Let's begin with the surface our binder covers: neighbouring helices on a stress-response A/B barrel domain-containing protein from Actinomycetes. One helix offers a mix of acidic and basic side chains. The other offers a mostly uncharged stretch that ends in arginine.

Here is the target: MITHTMLVSFADPIPDEELERFVSDIENAMADTGVVRRFHAQRHIAVDGEQAIPAFIATAVLQFEVSSEADLATLFAAPGASPVIHTWQARRPYRVAWVNHETSA

And here is the starting design, a minibinder of 66 residues: SMGEVLAEFDDRSRDAIKAGDREALEEILEELEEIMREAGEEKLFKHAKAIMERQAREAEQARANQ

Folding the sequences together gives this model.
Amino acid sequence: MITHTMLVSFADPIPDEELERFVSDIENAMADTGVVRRFHAQRHIAVDGEQAIPAFIATAVLQFEVSSEADLATLFAAPGASPVIHTWQARRPYRVAWVNHETSA
Amino acid sequence: SMGEVLAEFDDRSRDAIKAGDREALEEILEELEEIMREAGEEKLFKHAKAIMERQAREAEQARANQ
């Protein structure tokens, strides 16, 4: 089992409802590939003074579990990702960091 | 920009889908297709259309299950 972990950092504060819409749009685009076994999404829990730390501080984490490296390649090629990304980058600019790793038992 | 066009049409298509207004959705898709064809973005339109059609099918199925 392999997990694709995606950290998203919105440039400006995003309302909770808008963040939920973004997460749902990404989830649906990835789920349409047919290879997603499990999906997780969690919001960042802020710590006082964190902005003073020179780090990438994400707004949310999204995780997609797939069965194989072949399924990972299929997930990465998701056809619906492009319009979702174009839409949301225009609506609410954000940065992304990605890592693919073994799924923790 | 194309991202701004897609964001506007995403909002419009969701409103039509929520209303169950298939005719409005078809008009929205025709207008979007023309804009995106003129911009040379036919592949991106194809993917955007597939998303909007899936959303419409899901909304219709949800209503049928109530």

The binder's first helix meets the charges. Its Asp10 and Asp11 form salt bridges with the target's Arg21 and Arg91, while its Arg14 pairs with the target's Asp25. On the binder's third helix, Leu44, His47 and Ile51 gather around the target's Pro83, and Arg54 reaches the target's Asp32.

All structures and binding effects here are computed, not measured, and may be mistaken. Each design is made from the best one so far, which we'll call the baseline.

## Design 1: Gln55Arg

We start on the binder's third helix, where Gln55 has no lasting contact with the target, and make it arginine. The predicted binding verdict for Gln55Arg: improved.

Arg55 forms a salt bridge with the target's Asp25, and the binder's Asp10 now rests against the target's Thr87. A longer, positive side chain probably makes use of a negative charge that glutamine left unanswered. This becomes the baseline.

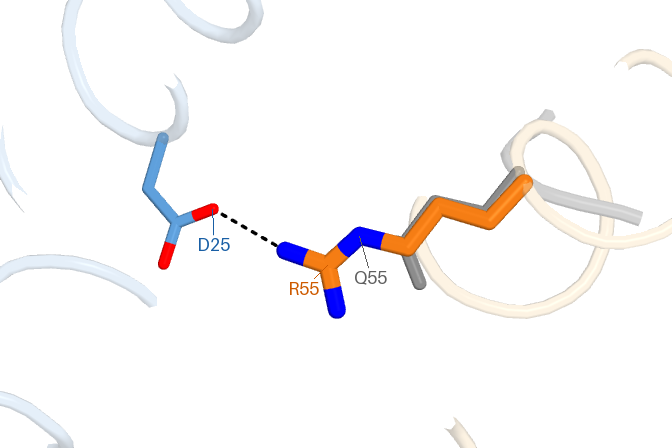
Gln55Arg is shown by the target's Asp25, with the old side chain gray, the new one orange and the target residue blue. Only one of the repeated predictions is pictured each time, with dashes for its possible hydrogen bonds; the discussion ignores those that don't recur across predictions.

## Design 2: Lys43Glu

Consider Lys43Glu, a charge reversal on the same helix, at a lysine that makes no consistent contact with the target. Relative to the baseline, predicted affinity is about the same.

The glutamate finds no regular partner either, which may be why the charge matters so little. We keep Lys43.

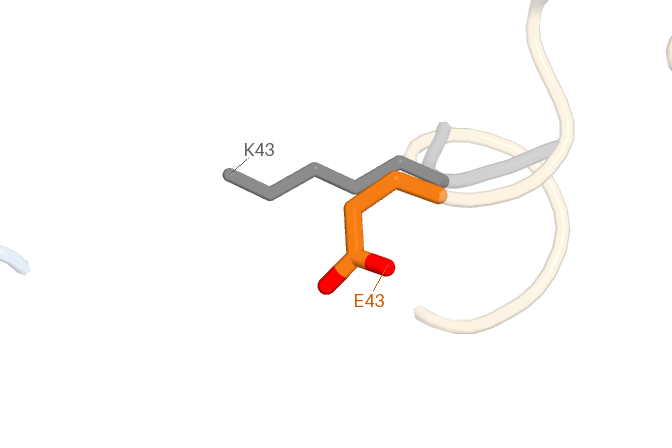
Lys43Glu is shown with no target residue near enough to draw.

## Design 3: Ala7Glu

Over on the binder's first helix, Ala7 makes a backbone hydrogen bond to the target's Arg91. The computed outcome of Ala7Glu for engagement of the target is a loss.

Glu7 lies against the target's Ala90 and Arg91, and the binder's Leu6 meets the target's His86. But the hydrogen bond is gone and no salt bridge replaces it, so the carboxylate may be shedding water for little return. The baseline stands.

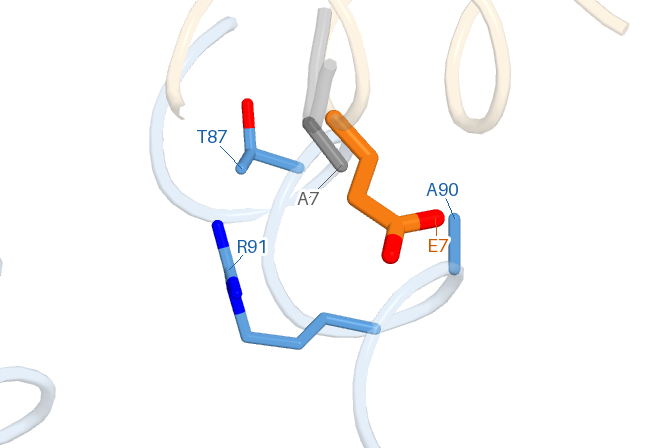
Ala7Glu appears with the target's Thr87, Ala90 and Arg91.

## Design 4: Arg14Lys

The binder's Arg14 bridges to the target's Asp25 and leans on the target's Arg21, despite their like charges. With Arg14Lys in place, the binder is predicted to hold the target far more loosely.

No reliable bound arrangement emerges, so we can't read the lysine's contacts. Since the charge is preserved, the likely lesson is that arginine's reach or its flat, hydrogen-bonding guanidinium group matters. Arg14 stays.

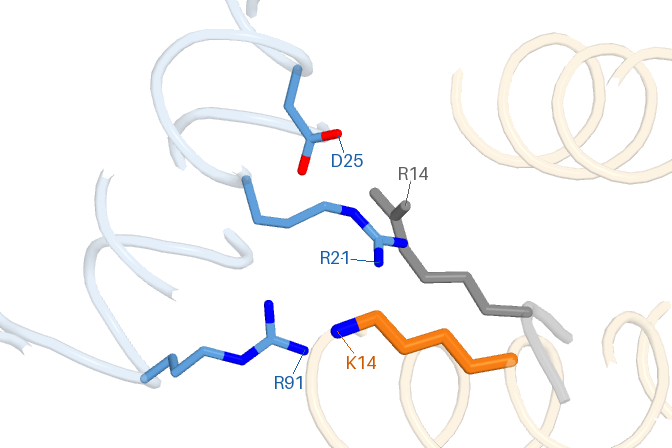
Arg14Lys is drawn among the target's Arg21, Asp25 and Arg91.

## Design 5: Leu6Asn

Leu6, on the binder's first helix, only grazes the target's Pro83, His86 and Thr87. The modelled verdict on binding for Leu6Asn: greatly worsened.

The binder's placement becomes uncertain, and those faint contacts hardly explain so large a loss. Asparagine is polar and a poor helix former, so perhaps the binder's own structure suffers. We keep the leucine.

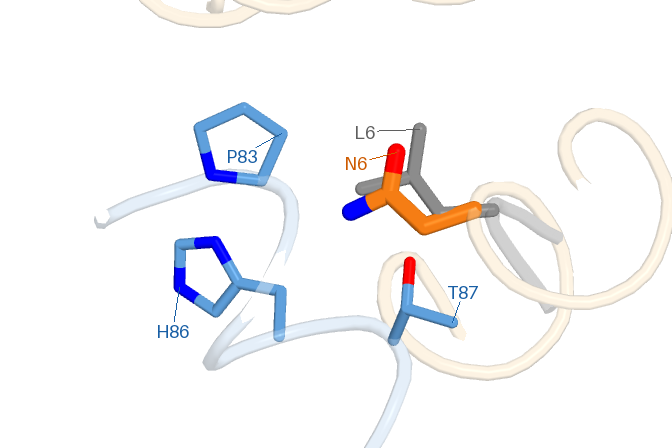
Leu6Asn appears with the target's Pro83, His86 and Thr87.

## Design 6: Asp10Ser

Now take Asp10Ser. The binder's aspartate pairs with the target's Arg21 and Arg91, touches its Thr87 and sits near its like-charged Asp25. Against the baseline, predicted affinity is sharply lowered.

We get no trustworthy picture of the complex. A short, neutral serine cannot form salt bridges, so it plausibly gives up a link to both target helices. Asp10 remains.

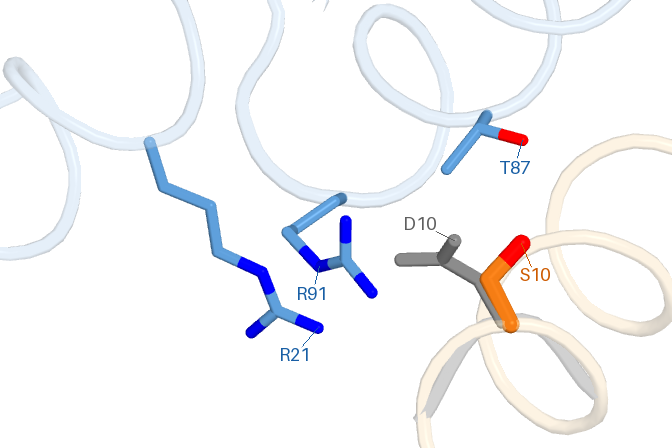
The Asp10Ser variant is laid onto the baseline's pose, beside the target's Arg21, Thr87 and Arg91.

## Design 7: Gly3Val and His47Trp

Here both binder helices gain bulk. Gly3, which just brushes the target's His86, Thr87 and Ala90, becomes valine. His47, which sits against the target's Pro79 and Pro83, becomes tryptophan. The expected outcome for engagement is a large loss.

The binder can't be placed with confidence. Either larger side chain could crowd the interface, but this design can't separate them. Neither edit is kept.

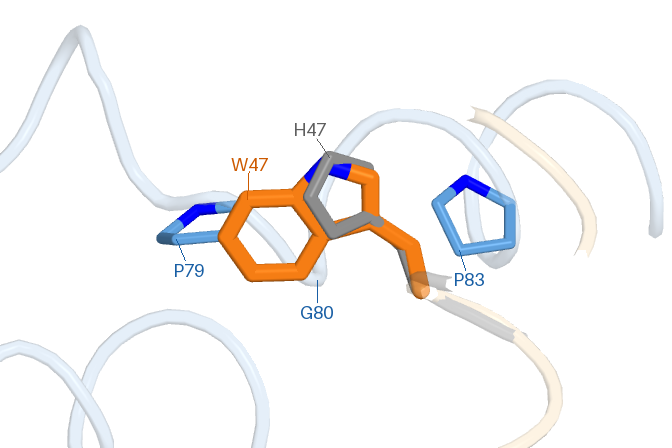
His47Trp is overlaid on the baseline's pose, with the target's Pro79, Gly80 and Pro83.

## Design 8: Arg14Tyr

We return to the binder's Arg14, with its salt bridge to the target's Asp25 and its packing against Arg21. Once Arg14Tyr is made, the modelled binder grips the target much more weakly.

The tyrosine still lies against Arg21, but the salt bridge is lost. Packing alone apparently can't do this position's job, even with the like-charge repulsion removed. The edit is dropped.

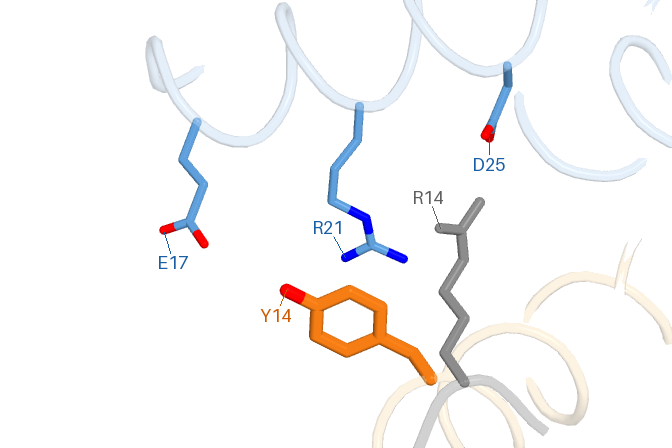
Arg14Tyr is shown with the target's Glu17, Arg21 and Asp25.

## Design 9: His47Asp

The binder's His47, resting on the target's Pro79 and Pro83, now becomes aspartate. The predicted binding verdict for His47Asp: improved.

Asp47 touches the same prolines, so the contacts don't explain the gain. A smaller side chain may simply fit more comfortably against their rigid rings. The baseline now carries Gln55Arg and His47Asp.

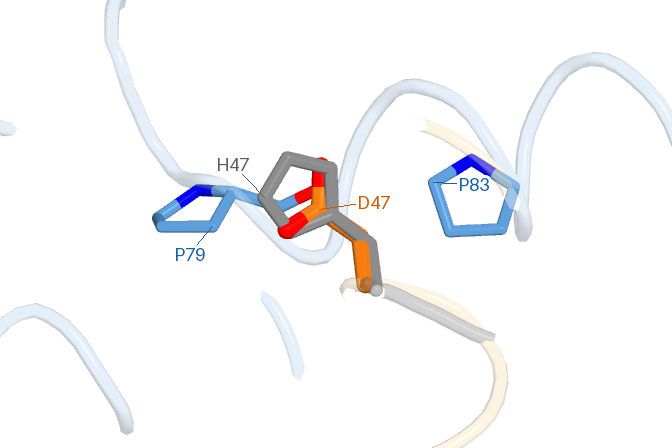
His47Asp appears beside the target's Pro79 and Pro83.

## Design 10: Ala7Glu

Consider Ala7Glu on this updated baseline, where the binder's Ala7 still has its backbone hydrogen bond to the target's Arg91. Computed affinity is lowered.

Glu7 touches Arg91 without forming a salt bridge, and the binder's Leu6 settles against the target's Pro83. As before, trading a hydrogen bond for an unpaired charge looks like a poor exchange. The baseline is unchanged.

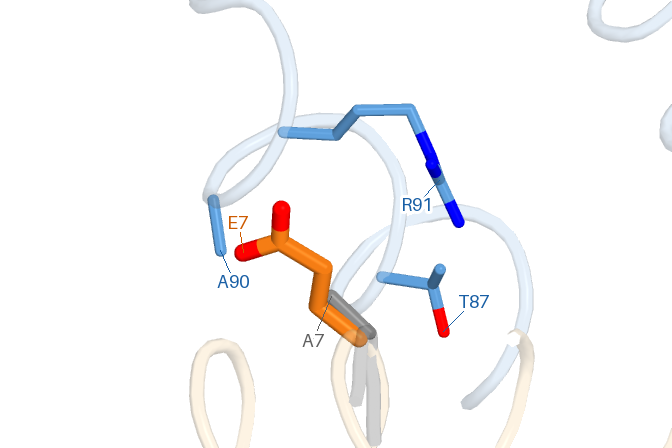
Ala7Glu is drawn with the target's Thr87, Ala90 and Arg91.

## Design 11: Arg14Tyr

Arg14Tyr also comes around again, replacing the binder arginine that lies along the target's Arg21 and pairs with its Asp25. The predicted outcome for engagement is a loss, though less severe than last time.

Now the tyrosine holds no stable contact with the target at all. The missing salt bridge is common to both attempts, and so is the likeliest cause. We keep Arg14.

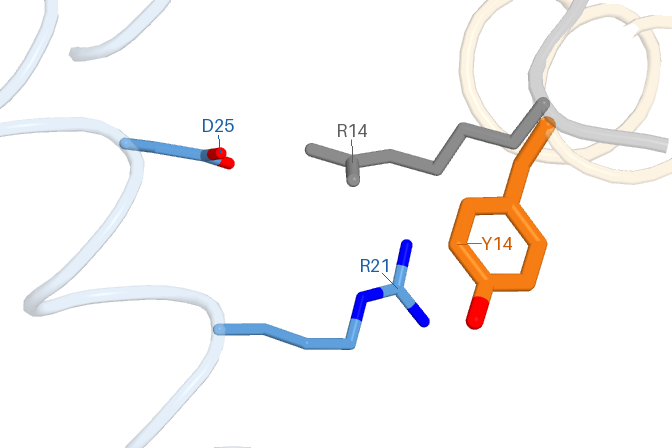
Arg14Tyr appears with the target's Arg21 and Asp25.

## Design 12: Asp10Pro and Arg14Asn

In this baseline, the binder's Asp10 pairs with the target's Arg91 and touches Thr87, while the binder's Arg14 still engages the target's Asp25 and Arg21. With Asp10Pro and Arg14Asn together, the binder is expected to bind far more loosely.

Where it would sit is unclear. Both charges are gone, and proline may also disrupt the helix, but we can't apportion the blame. Both edits are discarded.

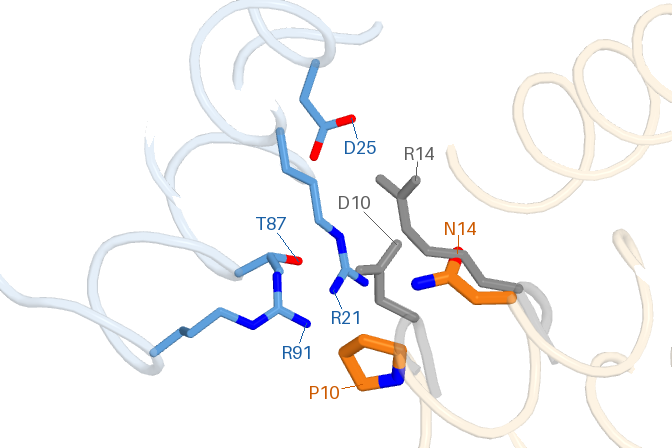
Asp10Pro and Arg14Asn are laid onto the baseline's pose, with the target's Arg21, Asp25, Thr87 and Arg91.

## Design 13: Asp47Trp

Next, tryptophan replaces the binder's Asp47, which is nestled against the target's Pro79 and Pro83. The computed verdict on binding for Asp47Trp: much worse.

Tryptophan reaches those same prolines, so the partners alone tell us little. Aspartate beats both histidine and tryptophan here, which suggests limited room, although its negative charge could also count. Asp47 stays.

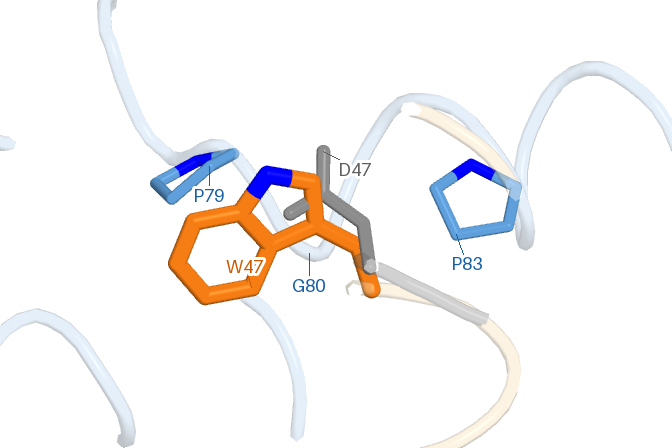
Asp47Trp is shown by the target's Pro79, Gly80 and Pro83.

## Design 14: Asp10Thr

Look now at Asp10Thr, which replaces the binder aspartate that bridges to the target's Arg91 and rests on its Thr87. Relative to the baseline, predicted affinity falls steeply.

There is no dependable complex to inspect. Threonine, like serine, offers a hydroxyl and no charge, and their shared result points to a need for the carboxylate. We retain Asp10.

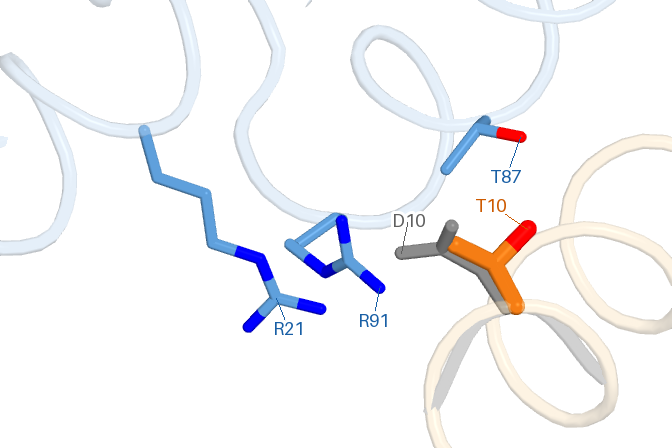
Asp10Thr is overlaid on the baseline's pose, among the target's Arg21, Thr87 and Arg91.

## Design 15: Leu6Asn and Asp47Ile

The binder's Leu6 skims the target's Pro83, His86 and Thr87, and its Asp47 meets the target's Pro79 and Pro83. The modelled outcome of Leu6Asn with Asp47Ile is a large loss of engagement.

The bound geometry is too uncertain to give us contacts. Leu6Asn was very damaging alone and could account for this, so we learn little about isoleucine. Neither edit goes forward.

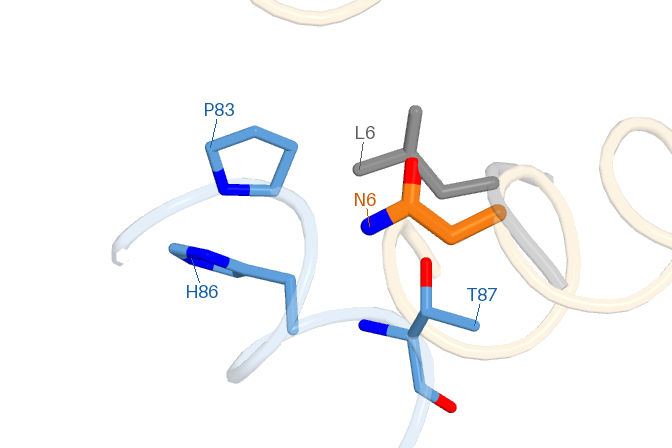
Leu6Asn is laid onto the baseline's pose, by the target's Pro83, His86 and Thr87.

## Design 16: Ala7Glu and Arg54His

The binder's Ala7, with its backbone hydrogen bond to the target's Arg91, becomes glutamate. Its Arg54, which lies against the target's Asp32 in a salt bridge, becomes histidine. Once both edits are made, the binder is predicted to bind more tightly.

Notice that the binder shifts on the target. Glu7 now forms a salt bridge with Arg92, in a target loop, and touches the target's Arg91 and Glu18, despite the latter's like charge. His54 hydrogen-bonds to Asp32.

The neighbours adjust too. The binder's Leu6 packs against the target's Ala90 and Arg91. Its Asp10 leaves the target's Thr87 and like-charged Asp25 and presses against Arg91, while its Asp11 loses the salt bridge to Arg91.

Ala7Glu alone hurt this same baseline, so perhaps the shorter histidine permits a shift that gives the glutamate a partner. Arg54His is never tried alone, so the credit goes to the pair, and both are kept.

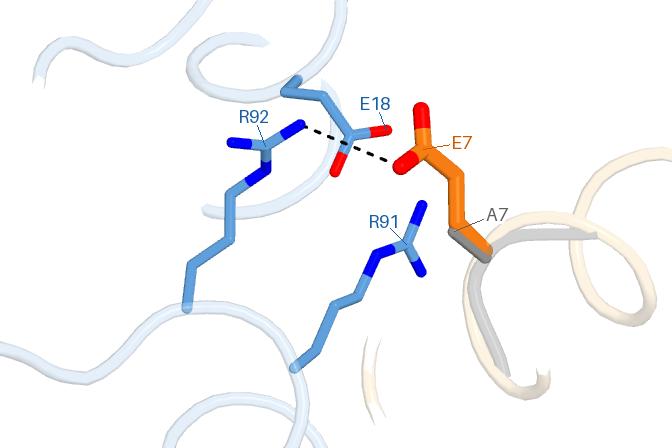
Ala7Glu is shown with the old binder laid onto the new pose, near the target's Glu18, Arg91 and Arg92.

## What this target wants

The best design overall carries Ala7Glu, His47Asp, Arg54His and Gln55Arg. It is predicted to bind far better than the start, and its interface is modelled with confidence.

Here is its sequence: SMGEVLEEFDDRSRDAIKAGDREALEEILEELEEIMREAGEEKLFKDAKAIMEHRAREAEQARANQ

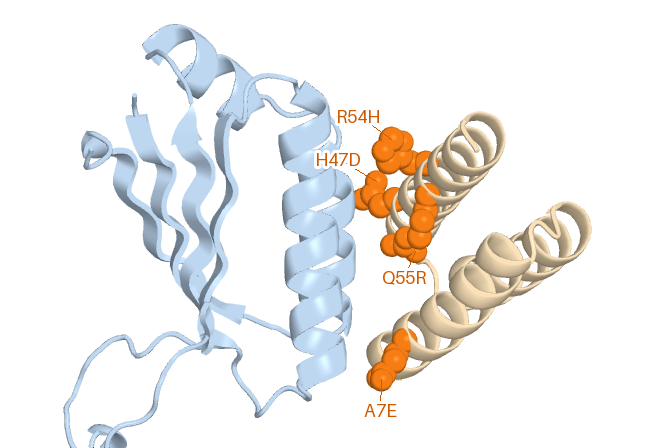
The whole final complex shows the target in pale blue and the binder in pale orange, with side chains that differ from the start as orange spheres.

So what do the predictions favor? On the binder's first helix, they favor matched charges: aspartate at 10 for the target's Arg21 and Arg91, and arginine at 14 for its Asp25. The binder's Asp11, never edited, also pairs with Arg21. Position 6 suits a nonpolar leucine, and glutamate at 7 is favored only alongside histidine at 54, where it reaches the target's Arg92.

On the third helix, they favor arginine at 55 for the target's Asp25, a hydrogen-bonding partner at 54 for its Asp32, and a compact aspartate at 47, which ends up against the target's Pro83 and hydrogen-bonded to its His86. The binder's Leu44 and Ile51, also unedited, supply nonpolar packing along that target helix.

What the predictions discourage is neutralizing position 10, replacing Arg14 even with lysine, putting asparagine at 6 or a bulky ring at 47, and bringing a charge to position 7 without a partner to meet it.